# Side-chain replacements in an antibody Fv modelled against the Trinickia chaperone Tir

The starting design is an antibody Fv that sits across strands, loops and helices of the molecular chaperone Tir from Trinickia, possibly a single domain of it.

Target: MANPHYERVLTELSRVLGFTDTHALATGGRIKAGDHIITFIHDEEIDQHHVSVYVDLGKPSSNEKRAFELLLKINFELDASGRGTLSLHPETGHAFYSFKYPLNDVASGQSLLDNLARAVADVAVEGAAAAA

Starting design: VH: QVQLQQSAAELARPGASVKMSCKASGYDFTTGGMHWVKQRPGQGLEWIGYIKPANGNTEYNQNFKDKTTLTADKSSSTAYMQLNSLTSEDSAVYYCARPGLIQSLDYWGQGTLVTVSA VL: DIVLTQSPASLAVSLGQRATISCRASESVTDENVTFLNWFQQTPGQPPKLLIYGASNLASGVPARFSGSGSGTDFSLNIHPMEEDDTAMYFCQQDKDNRWTFGGGTKLEIK

The predicted pose of the binder on its target:
């Protein structure tokens, strides 16, 4: 347990989402948000100042070469703007969008939800969902 | 304010085809999927399938795979469902629906009534 | 596809009493701490309305007299105390892998 804000922010997010058990998400939970499975990862040995948020975008389109090329090109734009990363899960082959959310005094469950909503919209608008 | 507005009721003959629409507003149409559900009068709900508007990918309930075609037009934020080879068993209300990003919310269209009669 | 078996098909409950509706799935709808079991209410002429998501979480605007429980394959919806506005059809639904199936429905009415 490295960052004192981790449990607080995830508990606040659980409340905003209306969960009956507001503490379960902070212990390594996953949620379904719309049609996306979202995973929250906080590993103090890797990055104690952020929670990493992984958005499952689903399996890429059947034209895998074209899909992977597009994901890589979009990843170039995302890197230039500092917003997040597109990747493929090594076992399932699903495309993922991931971003880091800072854990500090101004972090909140609502702010994390707002960032998640914006991230999903941005990835879709910028064409990553089209590759999927 | 998220809204799903469906096209008007359809009256059709057996063997014909109908195509209905579901126009989305108040959110980015390309985020997530649009689901379709059938309800015959006085009966339960049957999932037909969904479409991902961003790329056109579809999943179908096996029972509807040969009956239905789902499409989407990103420029008009509209999803479509076509029913083919209509029979009296196709007479039903058809809903479009999507779960909200906040899972405590869901969004359903008002339904399109299809009536198939000779 | 996951089959949901809902019981009873019809239920009459006196005002103020408890209504209990069961839903059994043909295979687990709980995966890695996410439960894909939801409950819907439908009044005549209206689309279905979400009541409970993830087995036990209340949807926005749903009164606390509704509650859900269960995991894996066995789930329940409870309404206590029963009120006149609760006369409706109730459906369980699962959304695992974004492939939906519905229970057969339960007609709930005032006794």
């Amino acid at each position: 347990m490295a960052n004192p804000h981790y449990e607080r922010v995830l508990t606040e997010l659980s409340r905003v989402l209306g969960f009956t058990d507001t503490h379960a998400l902070a212990t390594g939970g996953r949620i379904k948000a719309g049609d996306h499975i979202i995973t929250f990862i906080h590993d103090e040995e890797i990055d104690q100042h952020h929670v990493s948020v992984y958005v499952d975008l689903g399996k890429p389109s059947s034209n895998e070469k074209r899909a992977f090329e597009l994901l890589l090109k979009i990843n170039f734009e995302l890197d230039a703007s500092g917003r997040g990363t597109l990747s493929l899960h090594p076992e399932t082959g699903h495309a993922f969008y991931s971003f880091k959310y800072p854990l500090n005094d101004v972090a909140s469950g609502q702010s994390l939800l707002d960032n998640l909503a914006r991230a999903v919209a941005d990835v879709a608008v910028e064409g990553a969902a089209a590759a999927a | 304010q998220v809204q799903l507005q469906q096209s008007a009721a359809e009256l059709a003959r057996p063997g014909a085809s109908v195509k209905m629409s579901c126009k989305a507003s108040g959110y980015d149409f390309t985020t997530g999927g649009m689901h379709w559900v059938k309800q015959r009068p006085g009966q339960g709900l049957e999932w037909i399938g969904y479409i991902k508007p961003a790329n056109g990918n579809t999943e179908y309930n096996q029972n509807f795979k040969d009956k239905t075609t789902l499409t989407a037009d990103k420029s008009s934020s509209t999803a479509y469902m076509q029913l083919n080879s209509l029979t009296s068993e196709d007479s039903a209300v058809y809903y479009c629906a999507r779960p909200g990003l906040i899972q405590s919310l869901d969004y359903w269209g008002q339904g399109t009534l299809v009536t198939v009669s000779a | 596809d996951i089959v949901l078996t809902q019981s009873p098909a019809s239920l009459a409950v006196s005002l103020g009493q408890r209504a209990t509706i069961s839903c059994r799935a043909s295979e687990s709808v709980t995966d890695e701490n996410v439960t894909f079991l939801n409950w819907f209410q439908q009044t005549p002429g209206q689309p279905p309305k979400l009541l409970i998501y993830g087995a036990s979480n209340l949807a926005s605007g749903v009164p606390a007299r509704f509650s859900g429980s269960g995991s894996g394959t066995d789930f329940s919806l409870n309404i206590h105390p029963m009120e006149e506005d609760d006369t409706a059809m109730y459906f369980c639904q699962q959304d695992k892998d974004n492939r939906w199936t519905f229970g057969g429905g339960t007609k709930l009415e005032i006794k």

Binder residues are labelled heavy or light, and numbering is sequential along each chain. Heavy CDR-H1 and CDR-H3 meet the target's Gly34–Asp35 loop and the helical face around its Ala117. The light chain covers the target's Arg30–Lys32 strand and Leu17–Thr20 segment.

All structures and outcomes here are computational predictions of the interface, not measurements. Each mutant is compared with the parent sequence, the best design up to that point.

## Light p.Phe36Tyr and p.Asn57Ile

Computed against the parent sequence, this pair is negative for binding. Light Tyr36 still rests against target Lys32 and Ile37. Light Ile57 contacts target Gly18 and Phe19, but its nonpolar side chain cannot keep asparagine's hydrogen bond to the target Thr20 backbone. Heavy Leu101 and light Tyr53 also lose packing.

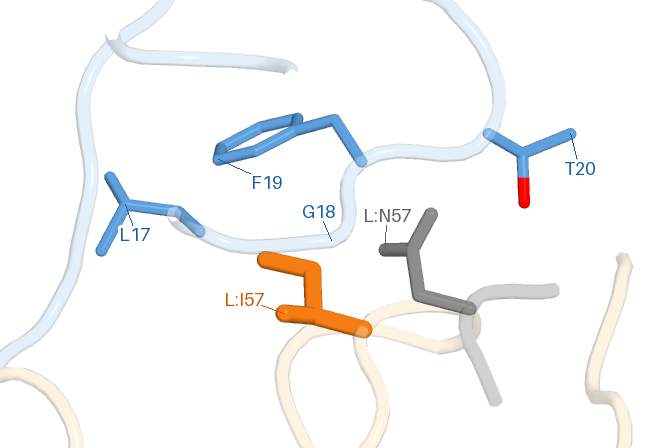
Light p.Asn57Ile, with the old side chain gray, the new one orange and target Leu17 to Thr20 blue. Throughout, dashed lines are the polar contacts of just the one model drawn; some don't hold up in repeat predictions, and the text doesn't count them.

## Heavy p.Thr30Ser, light p.Tyr53Phe and p.Asp95Pro

This mutant shows greatly reduced predicted binding and cannot be placed reliably on the target. Light Tyr53 loses the hydroxyl that bonds to the target Leu17 backbone, and light Asp95 loses the charge that pairs with target Lys32. Either loss plausibly outweighs the change at heavy Thr30, which only grazes target Ala124.

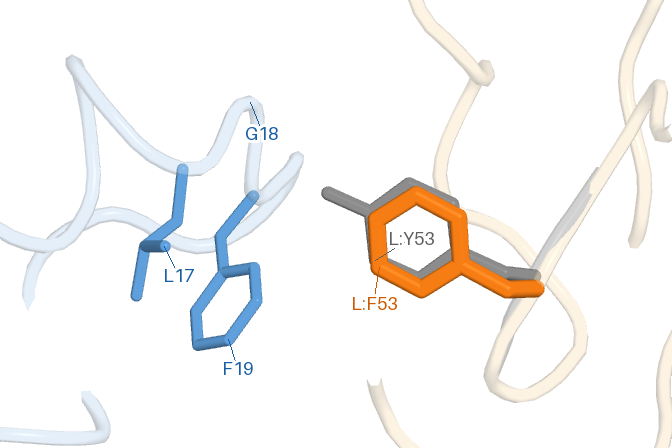
Light p.Tyr53Phe, superposed on the parent pose, beside target Leu17, Gly18 and Phe19.

## Heavy p.Asn55Asp and light p.Leu58Gln

The predicted effect on binding is strongly negative. Heavy Asn55 hydrogen-bonds to the backbone of target Ala129 and Ala132, whereas aspartate merely contacts target Ala131. A carboxylate cannot donate hydrogen bonds as the amide does, which may explain the decline. Light position 58 skims target Gly18 with either residue.

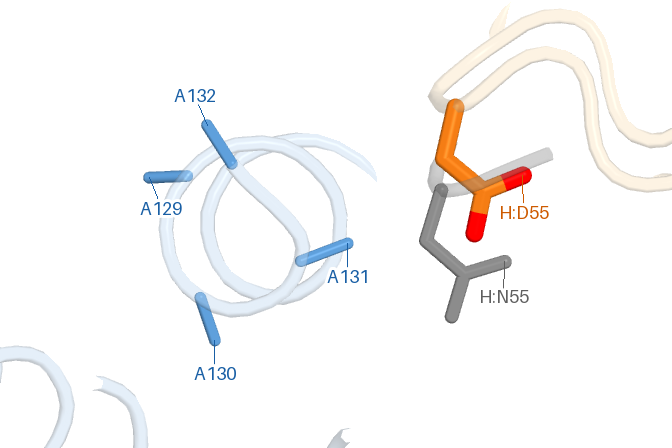
Heavy p.Asn55Asp beside target Ala129 to Ala132.

## Light p.Glu32Asn and p.Asn57Phe

Here the replacements sharply lower predicted binding, leaving no dependable pose. They remove the charge by which light Glu32 pairs with target Arg30, and put a bulky ring where light Asn57 bonds to the target Thr20 backbone. This mutant cannot separate the two effects.

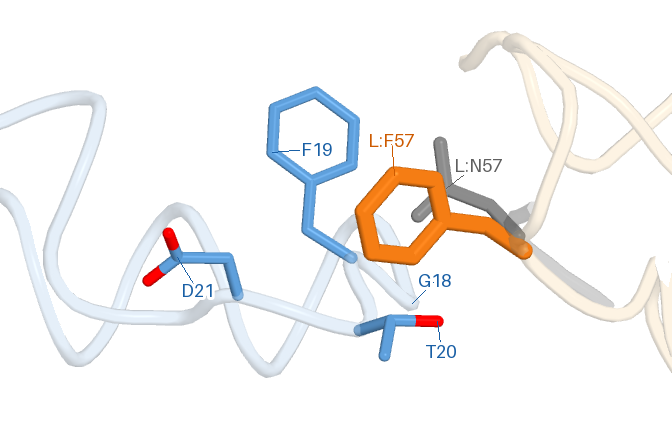
Light p.Asn57Phe, superposed on the parent pose, beside target Gly18 to Asp21.

## Light p.Asp95Glu and p.Asn98Arg

Modelling indicates that this pair severely weakens the interface, and the binder's placement becomes uncertain. In the parent sequence both CDR-L3 residues engage target Lys32, and light Asn98 also bonds to the target Asp35 backbone. Glutamate may be too long for this arrangement, while arginine may repel the lysine.

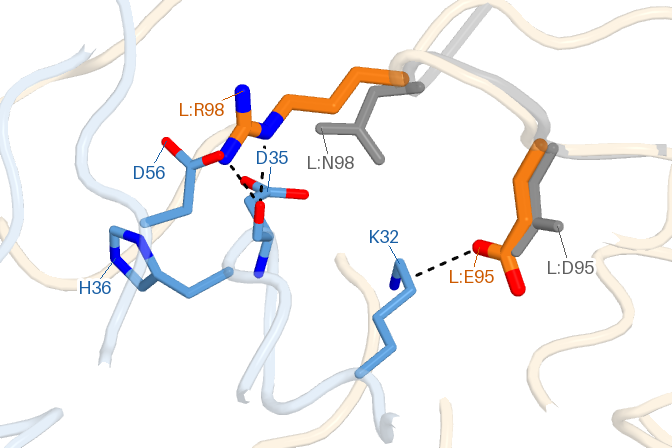
Light p.Asp95Glu and p.Asn98Arg with target Lys32, Asp35, His36 and Asp56.

## Heavy p.Thr30Met and p.Leu101Phe

Relative to the parent sequence, the computed outcome is positive for binding. Heavy Phe101 in CDR-H3 keeps leucine's contacts with target Ala33 and Ala117, reaches target Leu116 and Val120, and adds a backbone hydrogen bond with target Gly34. The ring probably fills this hydrophobic surface between strand and helix more completely. Heavy Met30 brushes target Ala124 and Ala128 and may also contribute. Both replacements are carried forward.

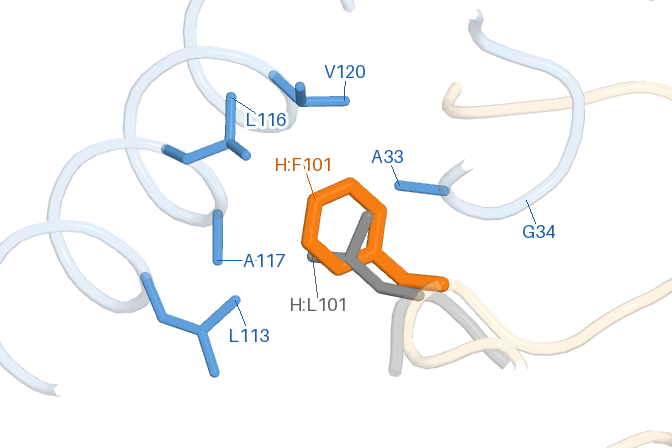
Heavy p.Leu101Phe among target Ala33, Gly34, Leu116, Ala117 and Val120.

## Light p.Asp31Ser, p.Phe36Tyr and p.Asp95Ser

This mutant shows much weaker predicted binding, with no trustworthy pose. Serine cannot reproduce the salt bridge from light Asp95 to target Lys32, a likely cause. However, light Phe36, which lies against that same lysine, changes too, as does light Asp31 at the fringe of target Arg30.

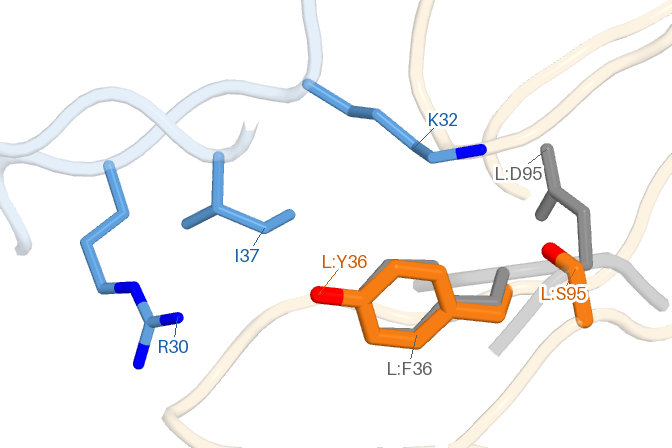
Light p.Phe36Tyr and p.Asp95Ser, superposed on the parent pose, with target Arg30, Lys32 and Ile37.

## Heavy p.Pro99Ser, light p.Asn33Ser and p.Tyr53Pro

The modelled effect on binding is strongly negative, and no reliable pose emerges. In the parent sequence, heavy Pro99 contacts target Gly34, light Asn33 contacts target Gly28, and light Tyr53 engages target Leu17 and Phe19. Proline at this last, framework position removes both ring and hydroxyl and may distort the backbone.

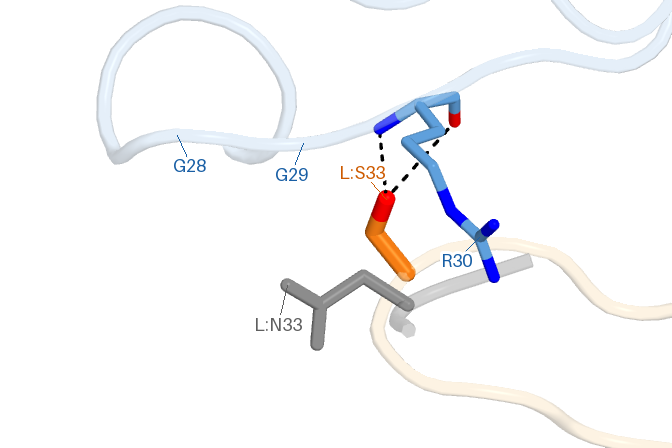
Light p.Asn33Ser beside target Gly28, Gly29 and Arg30.

## Heavy p.Ile102Val and light p.Val34Ile

Here the pair raises predicted binding. Light Ile34, one carbon larger than valine, retains target Arg30 and Ile31 and extends to target Ile37. Heavy Ile102 has no stable contact in the current parent sequence, whereas valine settles against target Leu17. Light Asp31 and Asn33 gain hydrogen bonds to target Arg30 and Gly28 respectively, suggesting a better-seated CDR-L1. Both replacements are kept.

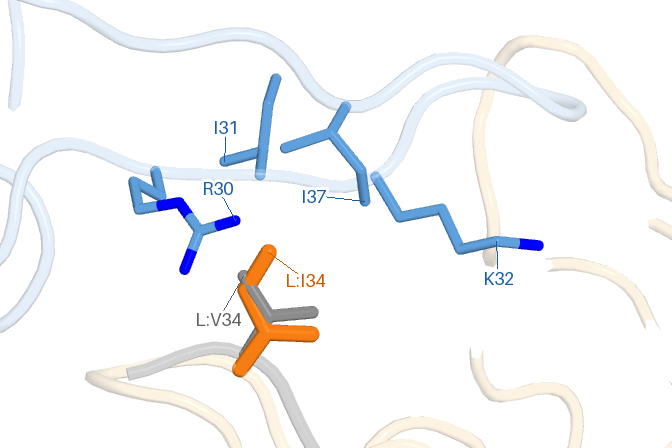
Light p.Val34Ile with target Arg30, Ile31, Lys32 and Ile37.

## Heavy p.Thr31Ser, light p.Val29Ile and p.Ser56Leu

Modelling indicates that these replacements leave the interface about as strong as before. Without threonine's methyl group, heavy Ser31 only skims the helix around target Ala124. Light Leu56 keeps the hydrogen bond to target Thr20, which uses the binder's backbone, and light Ile29 makes no lasting contact. Some light-chain contact with target Arg30 is lost, and the parent sequence stands.

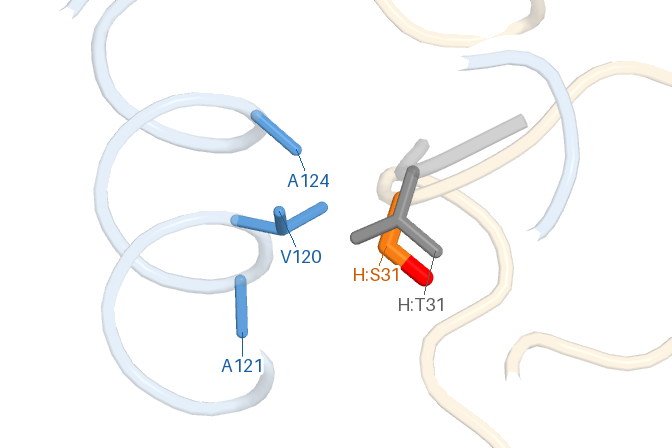
Heavy p.Thr31Ser beside target Val120, Ala121 and Ala124.

## Heavy p.Leu105Phe, light p.Glu32Gly and p.Thr35Ile

Computed against the parent sequence, this set is positive for binding. Light Gly32 gives up the salt bridge to target Arg30, but light Asn33 now lies against that arginine and bonds to its backbone instead of that of target Gly28. Glycine's flexibility may permit the shift. Neither heavy Phe105 nor light Ile35 touches the target steadily, so the contacts explain the gain only partly. All three replacements are carried forward.

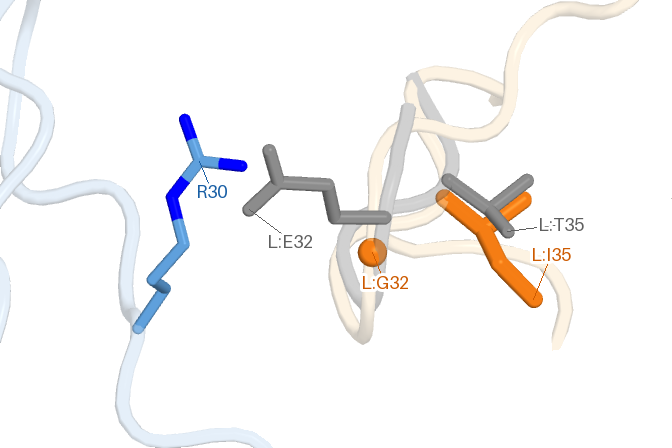
Light p.Glu32Gly and p.Thr35Ile with target Arg30.

## Heavy p.Thr31Tyr and p.Gly32Arg

This mutant shows greatly reduced predicted binding. Heavy Tyr31 keeps target Ala121 but loses target Val120 and Ala124, and heavy Arg32 finds no stable partner. Heavy Asn57 and Gln103 also release target Lys59 and Lys32 respectively, suggesting that the added bulk displaces the binder.

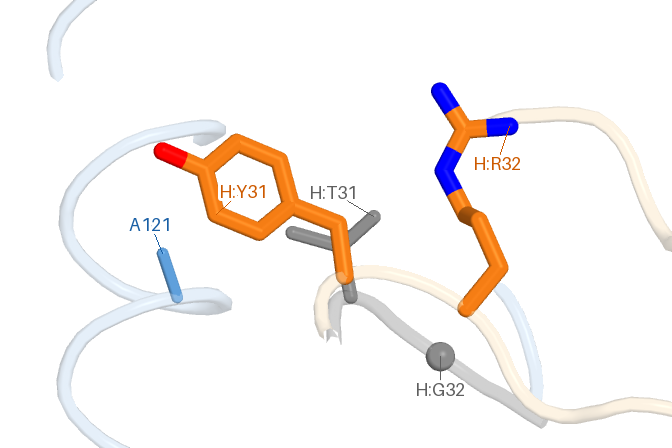
Heavy p.Thr31Tyr and p.Gly32Arg near target Ala121, with the parent superposed on the mutant pose.

## Heavy p.Thr31Val and p.Gly32Phe

The predicted effect on binding is strongly negative. Heavy Val31 likewise retains only target Ala121. Heavy Phe32 meets target Gly34 and some packing appears elsewhere, but hydrogen bonds to target Lys59 and Arg30 disappear. Because valine matches threonine in size, crowding at heavy position 32 is the likelier cause.

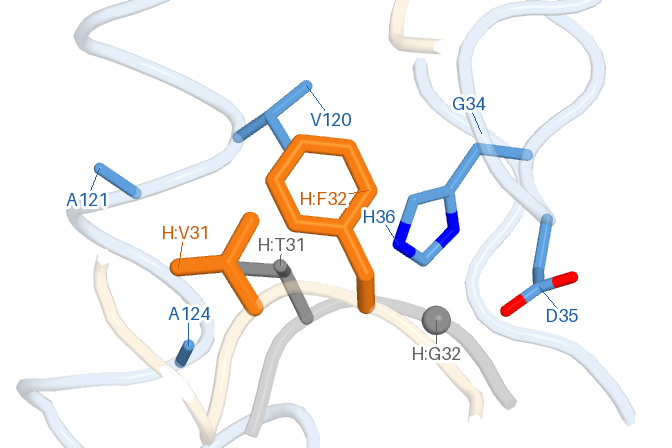
Heavy p.Thr31Val and p.Gly32Phe with target Gly34 to His36, Val120, Ala121 and Ala124.

## Heavy p.Glu59Tyr, light p.Asn33Glu and p.Phe36Tyr

Here the replacements lower predicted binding steeply. Light Glu33 gains a salt bridge to target Arg30 and light Tyr36 keeps its contacts, but heavy Tyr59 forfeits the salt bridge to target Lys59. Hydrogen bonds from heavy His35 to target Asp35 and from heavy Lys52 to target Leu57 also vanish. These losses apparently outweigh the new charge pair.

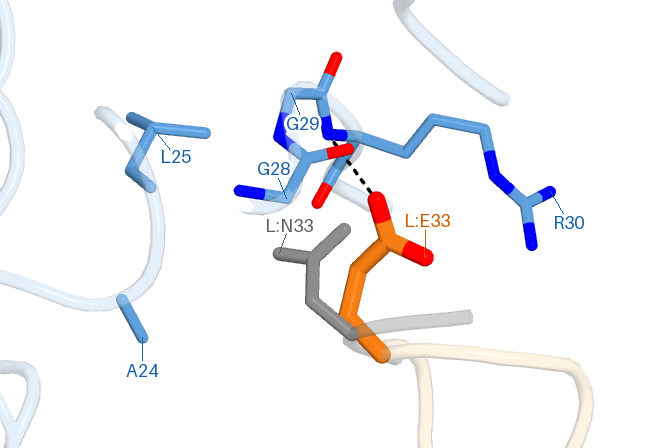
Light p.Asn33Glu with target Ala24, Leu25 and Gly28 to Arg30.

## The final design and what the target favors

The best design combines heavy p.Thr30Met, p.Leu101Phe, p.Ile102Val and p.Leu105Phe with light p.Glu32Gly, p.Val34Ile and p.Thr35Ile. It is predicted to bind far better than the starting design, through a confidently modelled interface.

Final design: VH: QVQLQQSAAELARPGASVKMSCKASGYDFMTGGMHWVKQRPGQGLEWIGYIKPANGNTEYNQNFKDKTTLTADKSSSTAYMQLNSLTSEDSAVYYCARPGFVQSFDYWGQGTLVTVSA VL: DIVLTQSPASLAVSLGQRATISCRASESVTDGNIIFLNWFQQTPGQPPKLLIYGASNLASGVPARFSGSGSGTDFSLNIHPMEEDDTAMYFCQQDKDNRWTFGGGTKLEIK

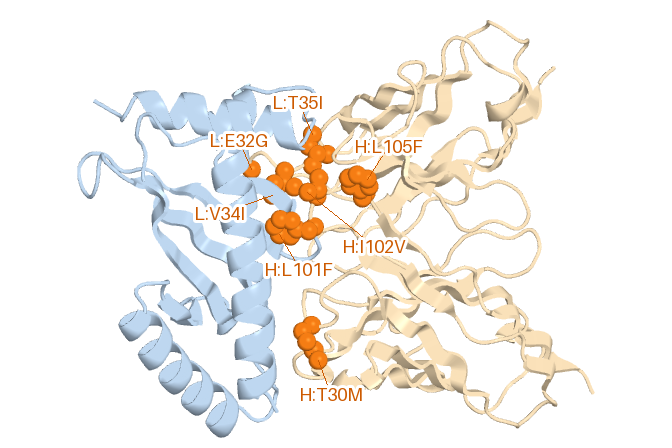
The final complex, with the target pale blue, the binder pale orange and the replaced side chains as orange spheres.

Every mutant combines replacements, so preferences at single positions are inferences. The predictions favor well-fitted hydrophobic side chains: phenylalanine at heavy 101 between target Ala33 and Val120, methionine at heavy 30 along the target helix, valine at heavy 102 against target Leu17, and isoleucine at light 34 against target Ile31 and Ile37.

They also favor preserving the polar anchors: light Asp95 and Asn98 on target Lys32, heavy His35 on target Asp35, heavy Glu59 on target Lys59, and light Tyr53 and Asn57 on the target's Leu17–Thr20 backbone. The salt bridge from light Glu32, by contrast, appears dispensable when neighbouring residues hold target Arg30.

The changes to avoid, by these predictions, are replacing light Asp95, stripping other anchors of their polar groups, and putting bulk in place of heavy Gly32. Aspartate at heavy 55 and tyrosine at light 36 also warrant caution, since both occur only in mutants predicted to bind less well.